Client: The target is a DUF1934 domain-containing protein from an Oscillospiraceae bacterium.

Target sequence: MMKDVIIKIKGTQGIDGEQDEIELTTDGRFGKRGDSYYMTYDESAMLGMDSVKTSIYIKPDNSVILQRTGAVESRLVVESGKRSSCYYNTAQGELIIGIFGETVKTELGLNGGKIHMCYTVDSNLKLISRNTVDITVREV

Starting binder: MQTIRRKLSKVTEERFERIKKELREYLIEERGLTEEEAERLVKIIENDVTLGPFPGMFEAILEFLKQ

Here is the predicted structure of the unmutated complex.
């Protein structure tokens, strides 16, 4: 059963000594399906993403999957202590990158909670950035 | 209702502009896209990676394409 929630996502990235920050607050849906948690929200039409839905799945082993569908299709997986190959699928081709999960911590229940992730991004094992993502989900 | 806040350094903004130019040139020269097709794809990728909760992906995509 999905509930109306407010999702706040704060991401940081560290590249070459620079640290940048992006924060999104949005309406969305959140629920539990089996032993996994699930949230979804629509991307902003003002930013050219009006045909894209973002879904975030949190499995019981603390793997986190970010999936985009619609005009952009992608699947990103963050698994603590593991490297995953992730893709973007566009009309002009498929792009593959590496994600290594350093830390994934979740405190989730039926009414929402928090997710913290720290991971690196690479291209063919060349380190590009070290990122953090903090997600807060609150019932409306 | 959505709100988006960004705190990006001037260095990061200049890096994004450089990467967008490099990606556009790669798509035209190596993948055979028209200028219009390349610009559309760069904008879609830029919006996807800079608006999502996983920053830094735009640079990773560019590095992947350059191999």
């Amino acid at each position: 059963m999905m509930k109306d929630v407010i999702i706040k996502i704060k991401g940081t990235q560290g590249i070459d000594g620079e640290q940048d920050e992006i924060e999104l607050t949005t309406d969305g849906r959140f629920g539990k399906r089996g032993d996994s948690y699930y949230m979804t929200y629509d991307e902003s039409a003002m930013l050219g993403m009006d045909s894209v839905k973002t879904s975030i799945y949190i499995k019981p082993d603390n793997s986190v999957i970010l999936q985009r569908t619609g005009a952009v299709e992608s699947r990103l997986v963050v698994e603590s202590g593991k490297r995953s190959s992730c893709y973007y699928n566009t009309a002009q081709g498929e792009l593959i990158i590496g994600i290594f999960g350093e830390t994934v911590k979740t405190e989730l229940g039926l009414n929402g909670g928090k997710i913290h992730m720290c991971y690196t991004v690479d291209s063919n094992l060349k380190l590009i950035s070290r990122n953090t993502v903090d997600i807060t989900v609150r019932e409306v | 209702m959505q709100t988006i806040r960004r705190k990006l350094s001037k260095v990061t903004e200049e890096r994004f502009e450089r990467i967008k130019k490099e990606l556009r040139e790669y798509l035209i020269e190596e993948r055979g896209l028209t200028e219009e097709e390349a610009e559309r794809l760069v904008k879609i990728i830029e919006n996807d990676v800079t608006l999502g909760p996983f920053p830094g992906m735009f640079e990773a995509i560019l590095e992947f394409l350059k191999q």

Consultant: Every structure and every change in binding described here is a prediction, not a measurement.

Client: What does Thr50Ala + Phe54Met do to the binder?

Consultant: Both sit in a loop, where Thr50 grazes target Ile22 and Phe54 rests against target Leu66, Leu76 and Tyr119. The mutant is superior to the start by the score and is carried forward. The binder shifts: Ala50's backbone hydrogen-bonds to target Tyr119 and Asn131, and Met54 meets target Gln13. The loop may seat better, though neither replacement can be credited alone.

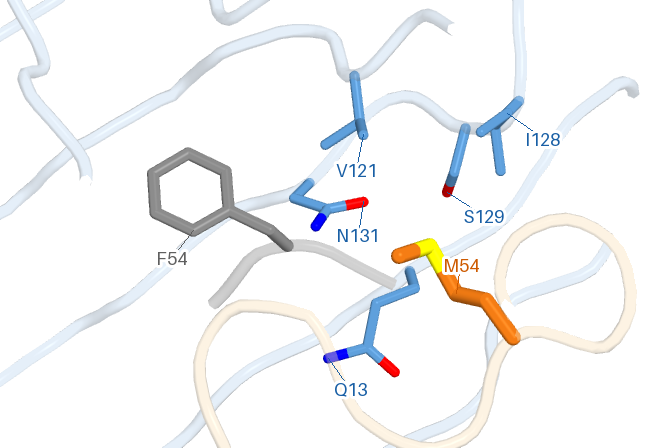
Phe54Met near target Gln13, Val121 and Ile128, with the old binder laid onto the new pose, the old side chain gray, the new orange and target residues blue. These views use one predicted model apiece and draw its polar contacts as dashes; the discussion ignores those that don't recur across predictions.

Client: What about Ile4Trp + Leu8Glu + Leu51Phe?

Consultant: Ile4, on the binder's strand, touches target Ile22 and Leu24; Leu8 touches target Asp20; and Leu51 nestles among target Leu76, Tyr88, Ile97 and Val121. The combination is computed to be unfavorable against the best design so far and is dropped. No reliable pose emerges, so crowding by the rings and repulsion between Glu8 and target Asp20 are only guesses.

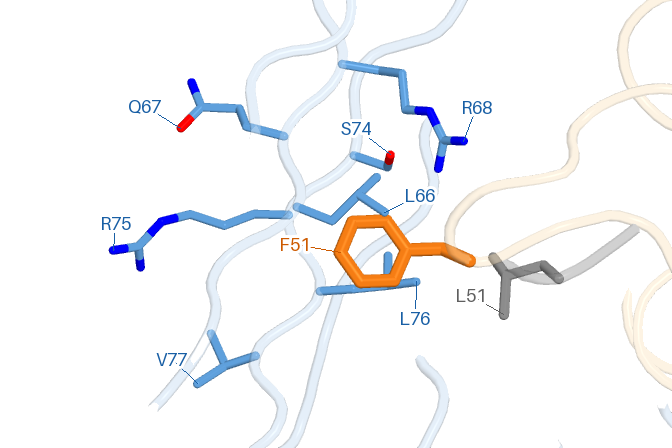
Leu51Phe laid onto the earlier design's pose, near target Leu66, Arg68 and Leu76.

Client: And Ile44Ala + Met57Phe?

Consultant: Ile44, in helix 2, contacts target Met49 and Val72, while Met57, in helix 3, contacts target Ile97. The pair is predicted to stabilize the complex and is kept. Ala44's backbone hydrogen-bonds to target Arg68, and Phe57 spans target Tyr88, Leu95 and Ile97. Plausibly, the small residue allows a closer approach while the ring covers more hydrophobic surface.

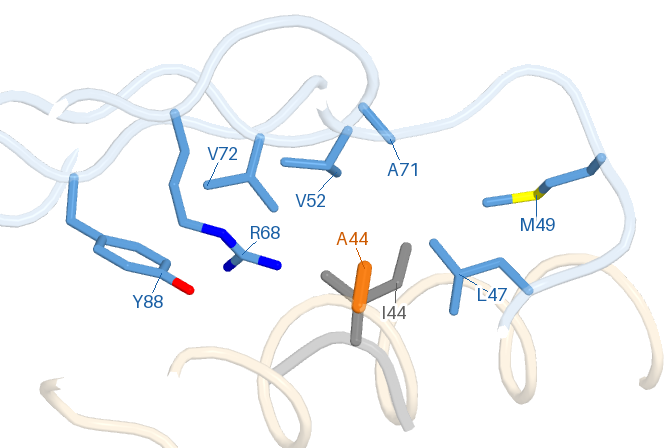
Ile44Ala with target Met49, Arg68 and Val72.

Client: How does Arg6Val + Lys7Glu + Leu65Val fare?

Consultant: On the strand, Arg6 leans on target Ile22 and Lys7 pairs backbones with target Glu21; in helix 3, Leu65 touches target Gln92. This mutant is far inferior by the score and is discarded. Its placement is uncertain, so contacts cannot explain the loss, though Glu7 might repel target Glu21.

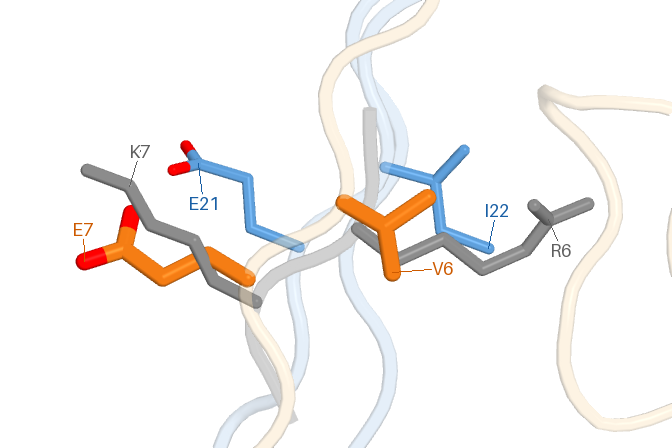
Arg6Val and Lys7Glu with target Glu21 and Ile22.

Client: What happens with Leu27Lys + Phe57Trp?

Consultant: Leu27, in helix 1, touches target Gln92, and Phe57 covers target Tyr88, Leu95 and Ile97. The pair is predicted to destabilize the complex greatly, so neither stays. Lys27 finds no lasting partner, Trp57 trades target Ile97 for Thr90, and the binder moves, losing the backbone pairing of its Met1 with target Asp27. The larger ring or the new charge could be responsible.

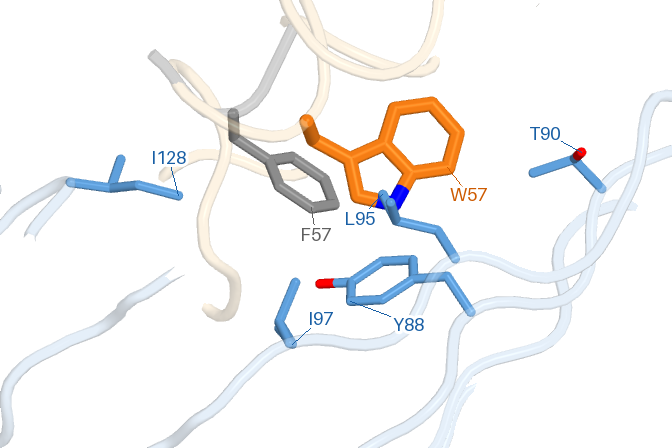
Phe57Trp with target Tyr88, Thr90, Leu95 and Ile97.

Client: And Ala44Lys + Asn47Asp?

Consultant: In helix 2, Ala44's backbone bonds to target Arg68, and Asn47 only skims target Glu43, Met46, Leu47 and Arg68. This is computed to be highly unfavorable and is set aside. In a shifted pose, Lys44 bonds to the backbone of target Glu73 and Asp47 meets target Val72, while binder Met1, Ile4 and Thr12 lose contacts. Added bulk and charge may displace the helix.

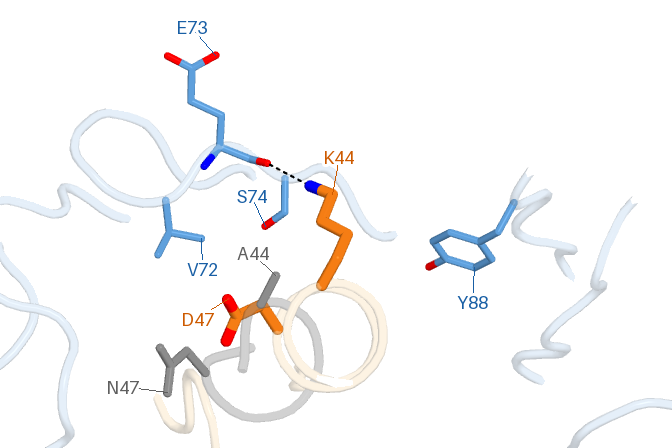
Ala44Lys and Asn47Asp near target Val72 and Glu73, with the old binder laid onto the new pose.

Client: What does Met54Asn do alone?

Consultant: Met54 lies against target Gln13, Val121, Ile128 and Ser129. The replacement is computed to be favorable and joins the best design so far. Asn54 still touches target Gln13 and hydrogen-bonds to target Ser129, which suggests that a compact polar side chain suits these polar neighbors.

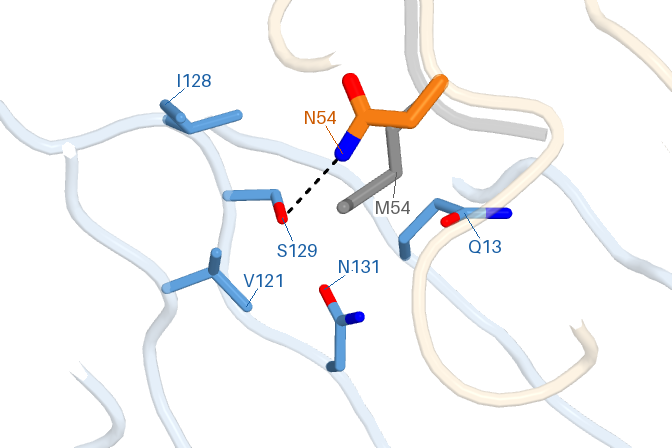
Met54Asn with target Gln13, Ile128 and Ser129.

Client: How about Lys43Ala + Ala60Leu?

Consultant: Lys43, in helix 2, brushes target Leu47, and Ala60, in helix 3, scarcely reaches target Leu95, Ser123 and Ile128. The mutant is about level by the score and is not adopted. Ala43 has no stable contact, while Leu60 settles against target Leu95 and Ser123. Contacts lost at binder Val49 and Pro53 may offset that gain.

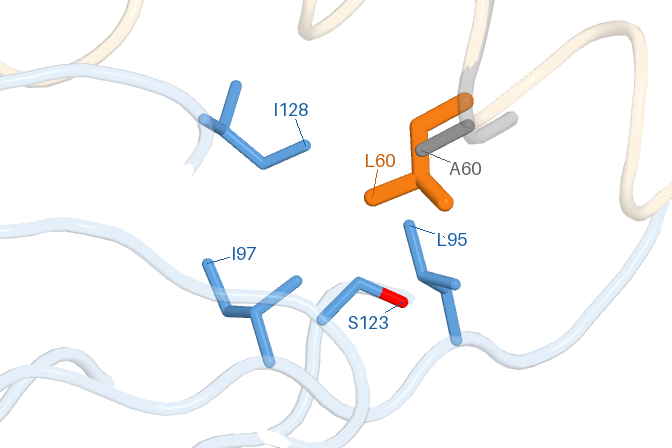
Ala60Leu with target Leu95, Ser123 and Ile128.

Client: And Pro53Ala + Ala60Leu + Phe64Asn?

Consultant: Pro53, in the loop, touches target Ile22 and bonds through its backbone to target Gln13. Ala60 has those same faint contacts, and Phe64, in helix 3, lies on target Glu94 and Leu95. The trio is superior by the score and is retained. Ala53 preserves proline's contacts, Leu60 reaches target Leu95, Ser123 and Ile128, and Asn64 hydrogen-bonds to the backbone of target Glu94. Binder Val49 and Gly52 gain backbone bonds to target Gln13, perhaps because the loop is freer without proline, although Asn54 loses its bond to target Ser129. Each replacement's share is unresolved.

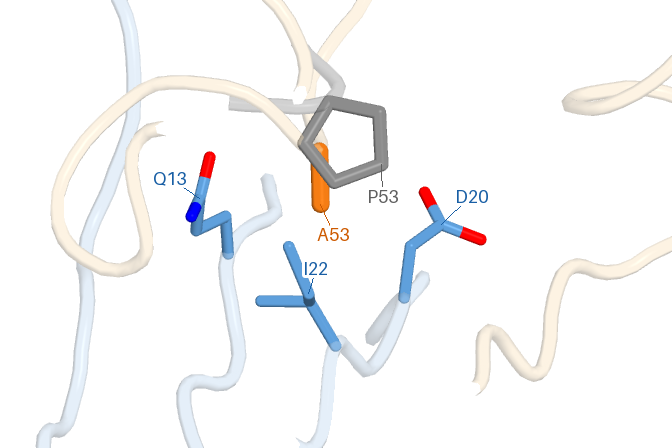
Pro53Ala with target Gln13, Asp20 and Ile22.

Client: What comes of Ser9Lys + Glu46Trp + Ala53Leu?

Consultant: Ser9, just past the strand, hydrogen-bonds to target Glu18 and Asp20. Glu46, in helix 2, grazes target Ile22, and Ala53 contacts target Gln13 and Ile22. The set is predicted to destabilize the complex severely and is dropped. There is no trustworthy pose to inspect, but lost serine bonds or crowding near target Ile22 are possible causes.

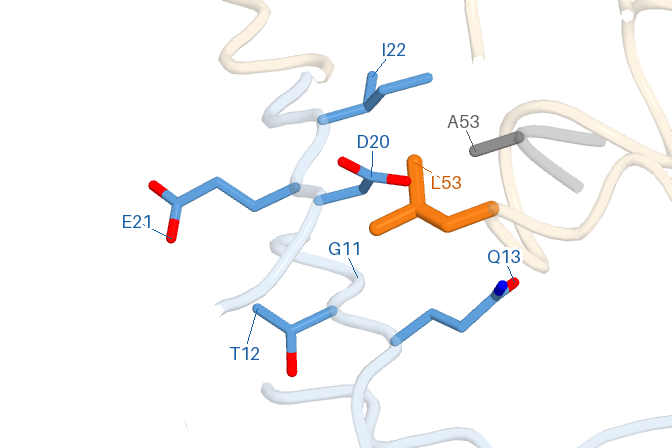
Ala53Leu with target Gln13, Asp20 and Ile22.

Client: What about Arg31Asn + Leu51His + Asn54Gln?

Consultant: Arg31, in helix 1, bonds to the backbone of target Gln92, Leu51 occupies its hydrophobic pocket, and Asn54's backbone bonds to target Gln13. The mutant is inferior by the score, leaving the best design so far unchanged. Asn31 still bonds to target Gln92 and Gln54 touches target Gln13 and Ser129, but His51 misses target Leu76 and Ile97. A polar ring may suit that pocket poorly.

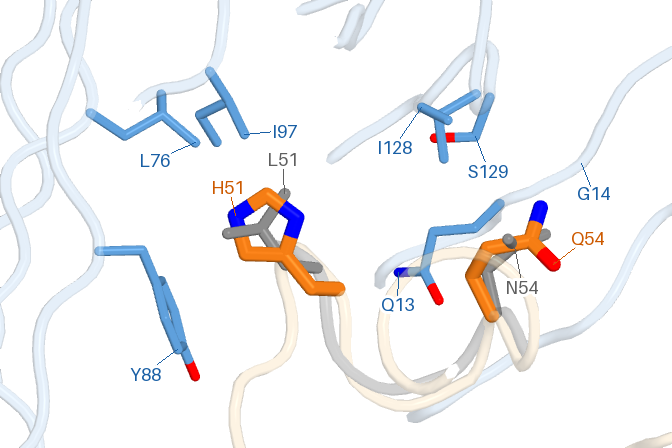
Leu51His and Asn54Gln with target Gln13, Leu76, Tyr88 and Ser129.

Client: And Leu27Met + Asp48Asn?

Consultant: Leu27 touches target Gln92, and Asp48, in the loop, forms a salt bridge with target Arg68. The pair is computed to be strongly unfavorable and is rejected. Both new residues keep the same partners, but neutral Asn48 cannot make the salt bridge. That is the likeliest cause, although Met27 may contribute.

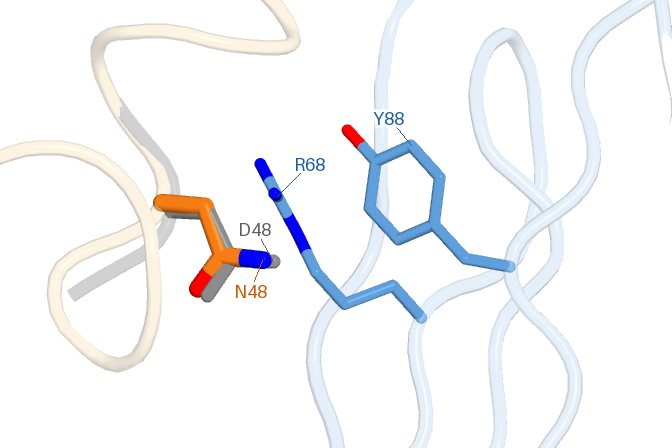
Asp48Asn with target Arg68 and Tyr88.

Client: How does Arg31Asn + Leu51Asn + Asn64Gln compare?

Consultant: Arg31 and Asn64 bond to the backbones of target Gln92 and Glu94, respectively, and Leu51 fills its pocket. These replacements are predicted to destabilize the complex and are not kept. Asn31 bonds to target Gln92, Gln64 loses the bond to target Glu94, and Asn51 hardly reaches the pocket walls. Lost hydrophobic packing is again a reasonable suspect.

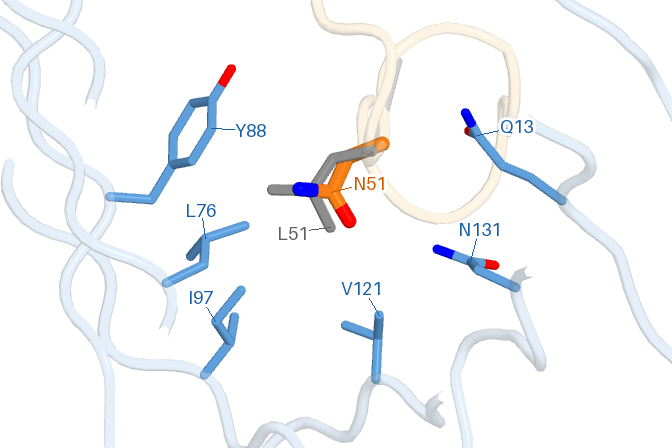
Leu51Asn with target Leu76, Tyr88, Ile97 and Val121.

Client: What does Leu41Gln + Val49Glu give?

Consultant: Leu41, in helix 2, touches target Thr90, and Val49, in the loop, sits among target Ile9, Ile22 and Leu24. The result is inferior by the score and is left behind. Gln41 keeps its partner, while Glu49 loses target Ile22 but gains a hydrogen bond to target Tyr41 and a salt bridge with target Arg68. These may not repay the cost of stripping water from a charge in a hydrophobic site.

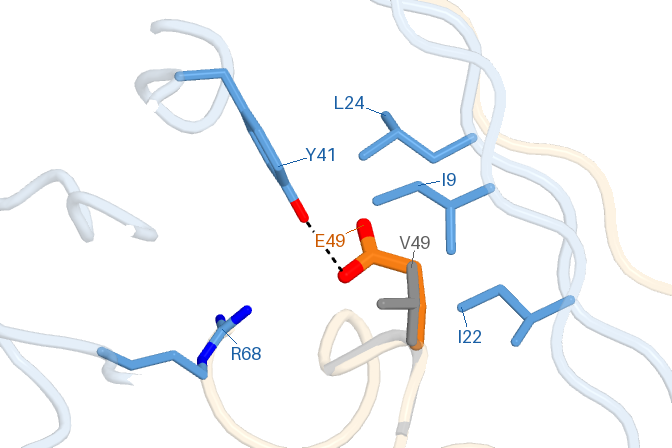
Val49Glu with target Ile9, Ile22, Leu24, Tyr41 and Arg68.

Client: And Leu51Ala + Ala53Leu?

Consultant: Leu51 contacts target Leu76, Tyr88, Ile97 and Val121, and Ala53 contacts target Gln13 and Ile22. This mutant is far inferior by the score and is discarded. Ala51 retains only target Tyr88, and binder positions 49, 52 and 53 lose their backbone bonds to target Gln13. The pocket is probably underfilled, and Leu53 may distort the loop.

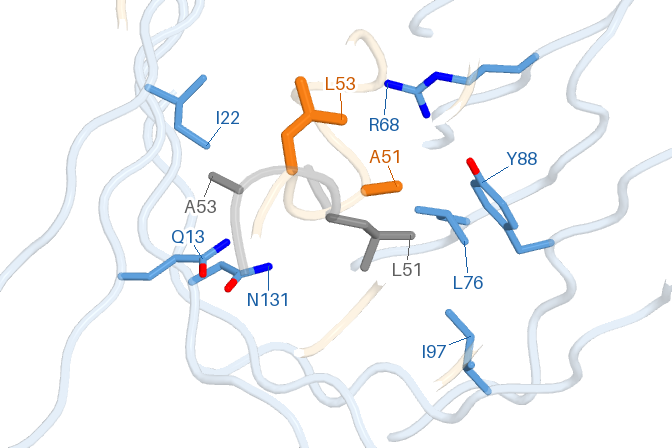
Leu51Ala and Ala53Leu with target Gln13, Ile22, Leu76 and Tyr88.

Client: What about Met1Asn + Leu8Gln + Thr12Ser?

Consultant: Met1's backbone bonds to target Asp27. Leu8 and, in helix 1, Thr12 both touch target Asp20, the threonine with a hydrogen bond. The combination is computed to be favorable and is kept. Asn1 adds backbone pairing with target Asp27, while Gln8 still touches target Asp20 and Ser12 still bonds to it. Polar residues may suit this acidic edge, but their separate effects are unknown.

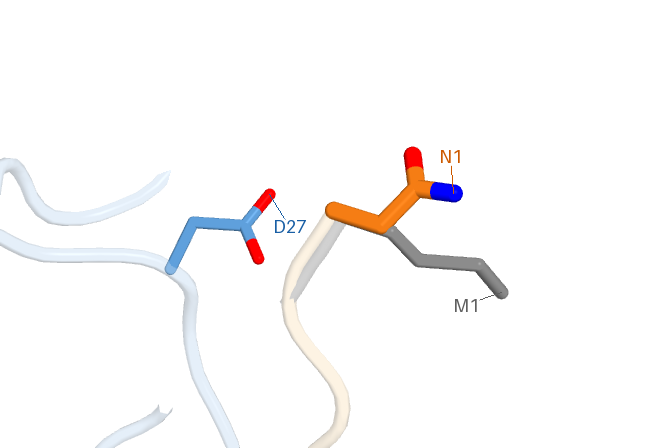
Met1Asn with target Asp27.

Client: Which design is best overall?

Consultant: That last mutant, which is far superior to the start by the score and has a confidently predicted interface. It carries Met1Asn + Leu8Gln + Thr12Ser + Ile44Ala + Thr50Ala + Pro53Ala + Phe54Asn + Met57Phe + Ala60Leu + Phe64Asn.

Final binder: NQTIRRKQSKVSEERFERIKKELREYLIEERGLTEEEAERLVKAIENDVALGANPGFFELILENLKQ

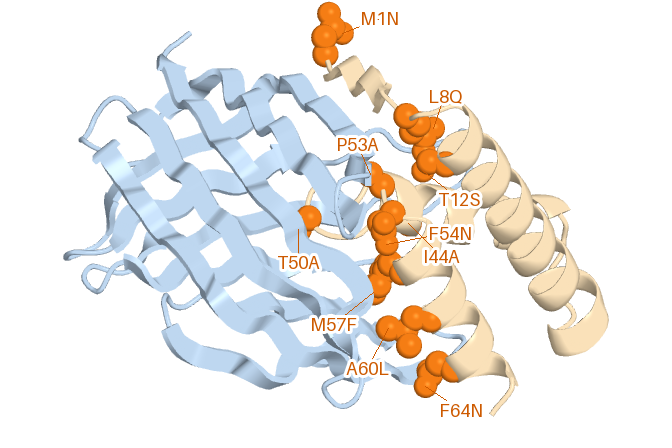
The final complex, with the target pale blue, the binder pale orange and side chains that differ from the start as orange spheres.

Client: So what does this target want from a binder?

Consultant: The predictions favor a strand whose positions 3, 5 and 7 pair with target Thr25, Glu23 and Glu21, flanked by polar residues facing target Asp20 and Asp27. In the binder's loop, they favor an acid at 48 for target Arg68, aliphatic side chains at 49 and 51 for the hydrophobic sites, alanines at 50 and 53, and asparagine at 54, with the backbone bonding to target Gln13, Tyr119 and Asn131. In its helices, they favor a small residue at 44, phenylalanine at 57 on the patch around target Leu95, and asparagine at 64; leucine at 60 fits, but its benefit is unclear.

They disfavor neutralizing binder position 48, charging 49, replacing Leu51, enlarging 44, 53 or 57, and adding acids beside target Asp20 and Glu21. Only Met54Asn appears alone, so the other preferences are inferred from replacements made together.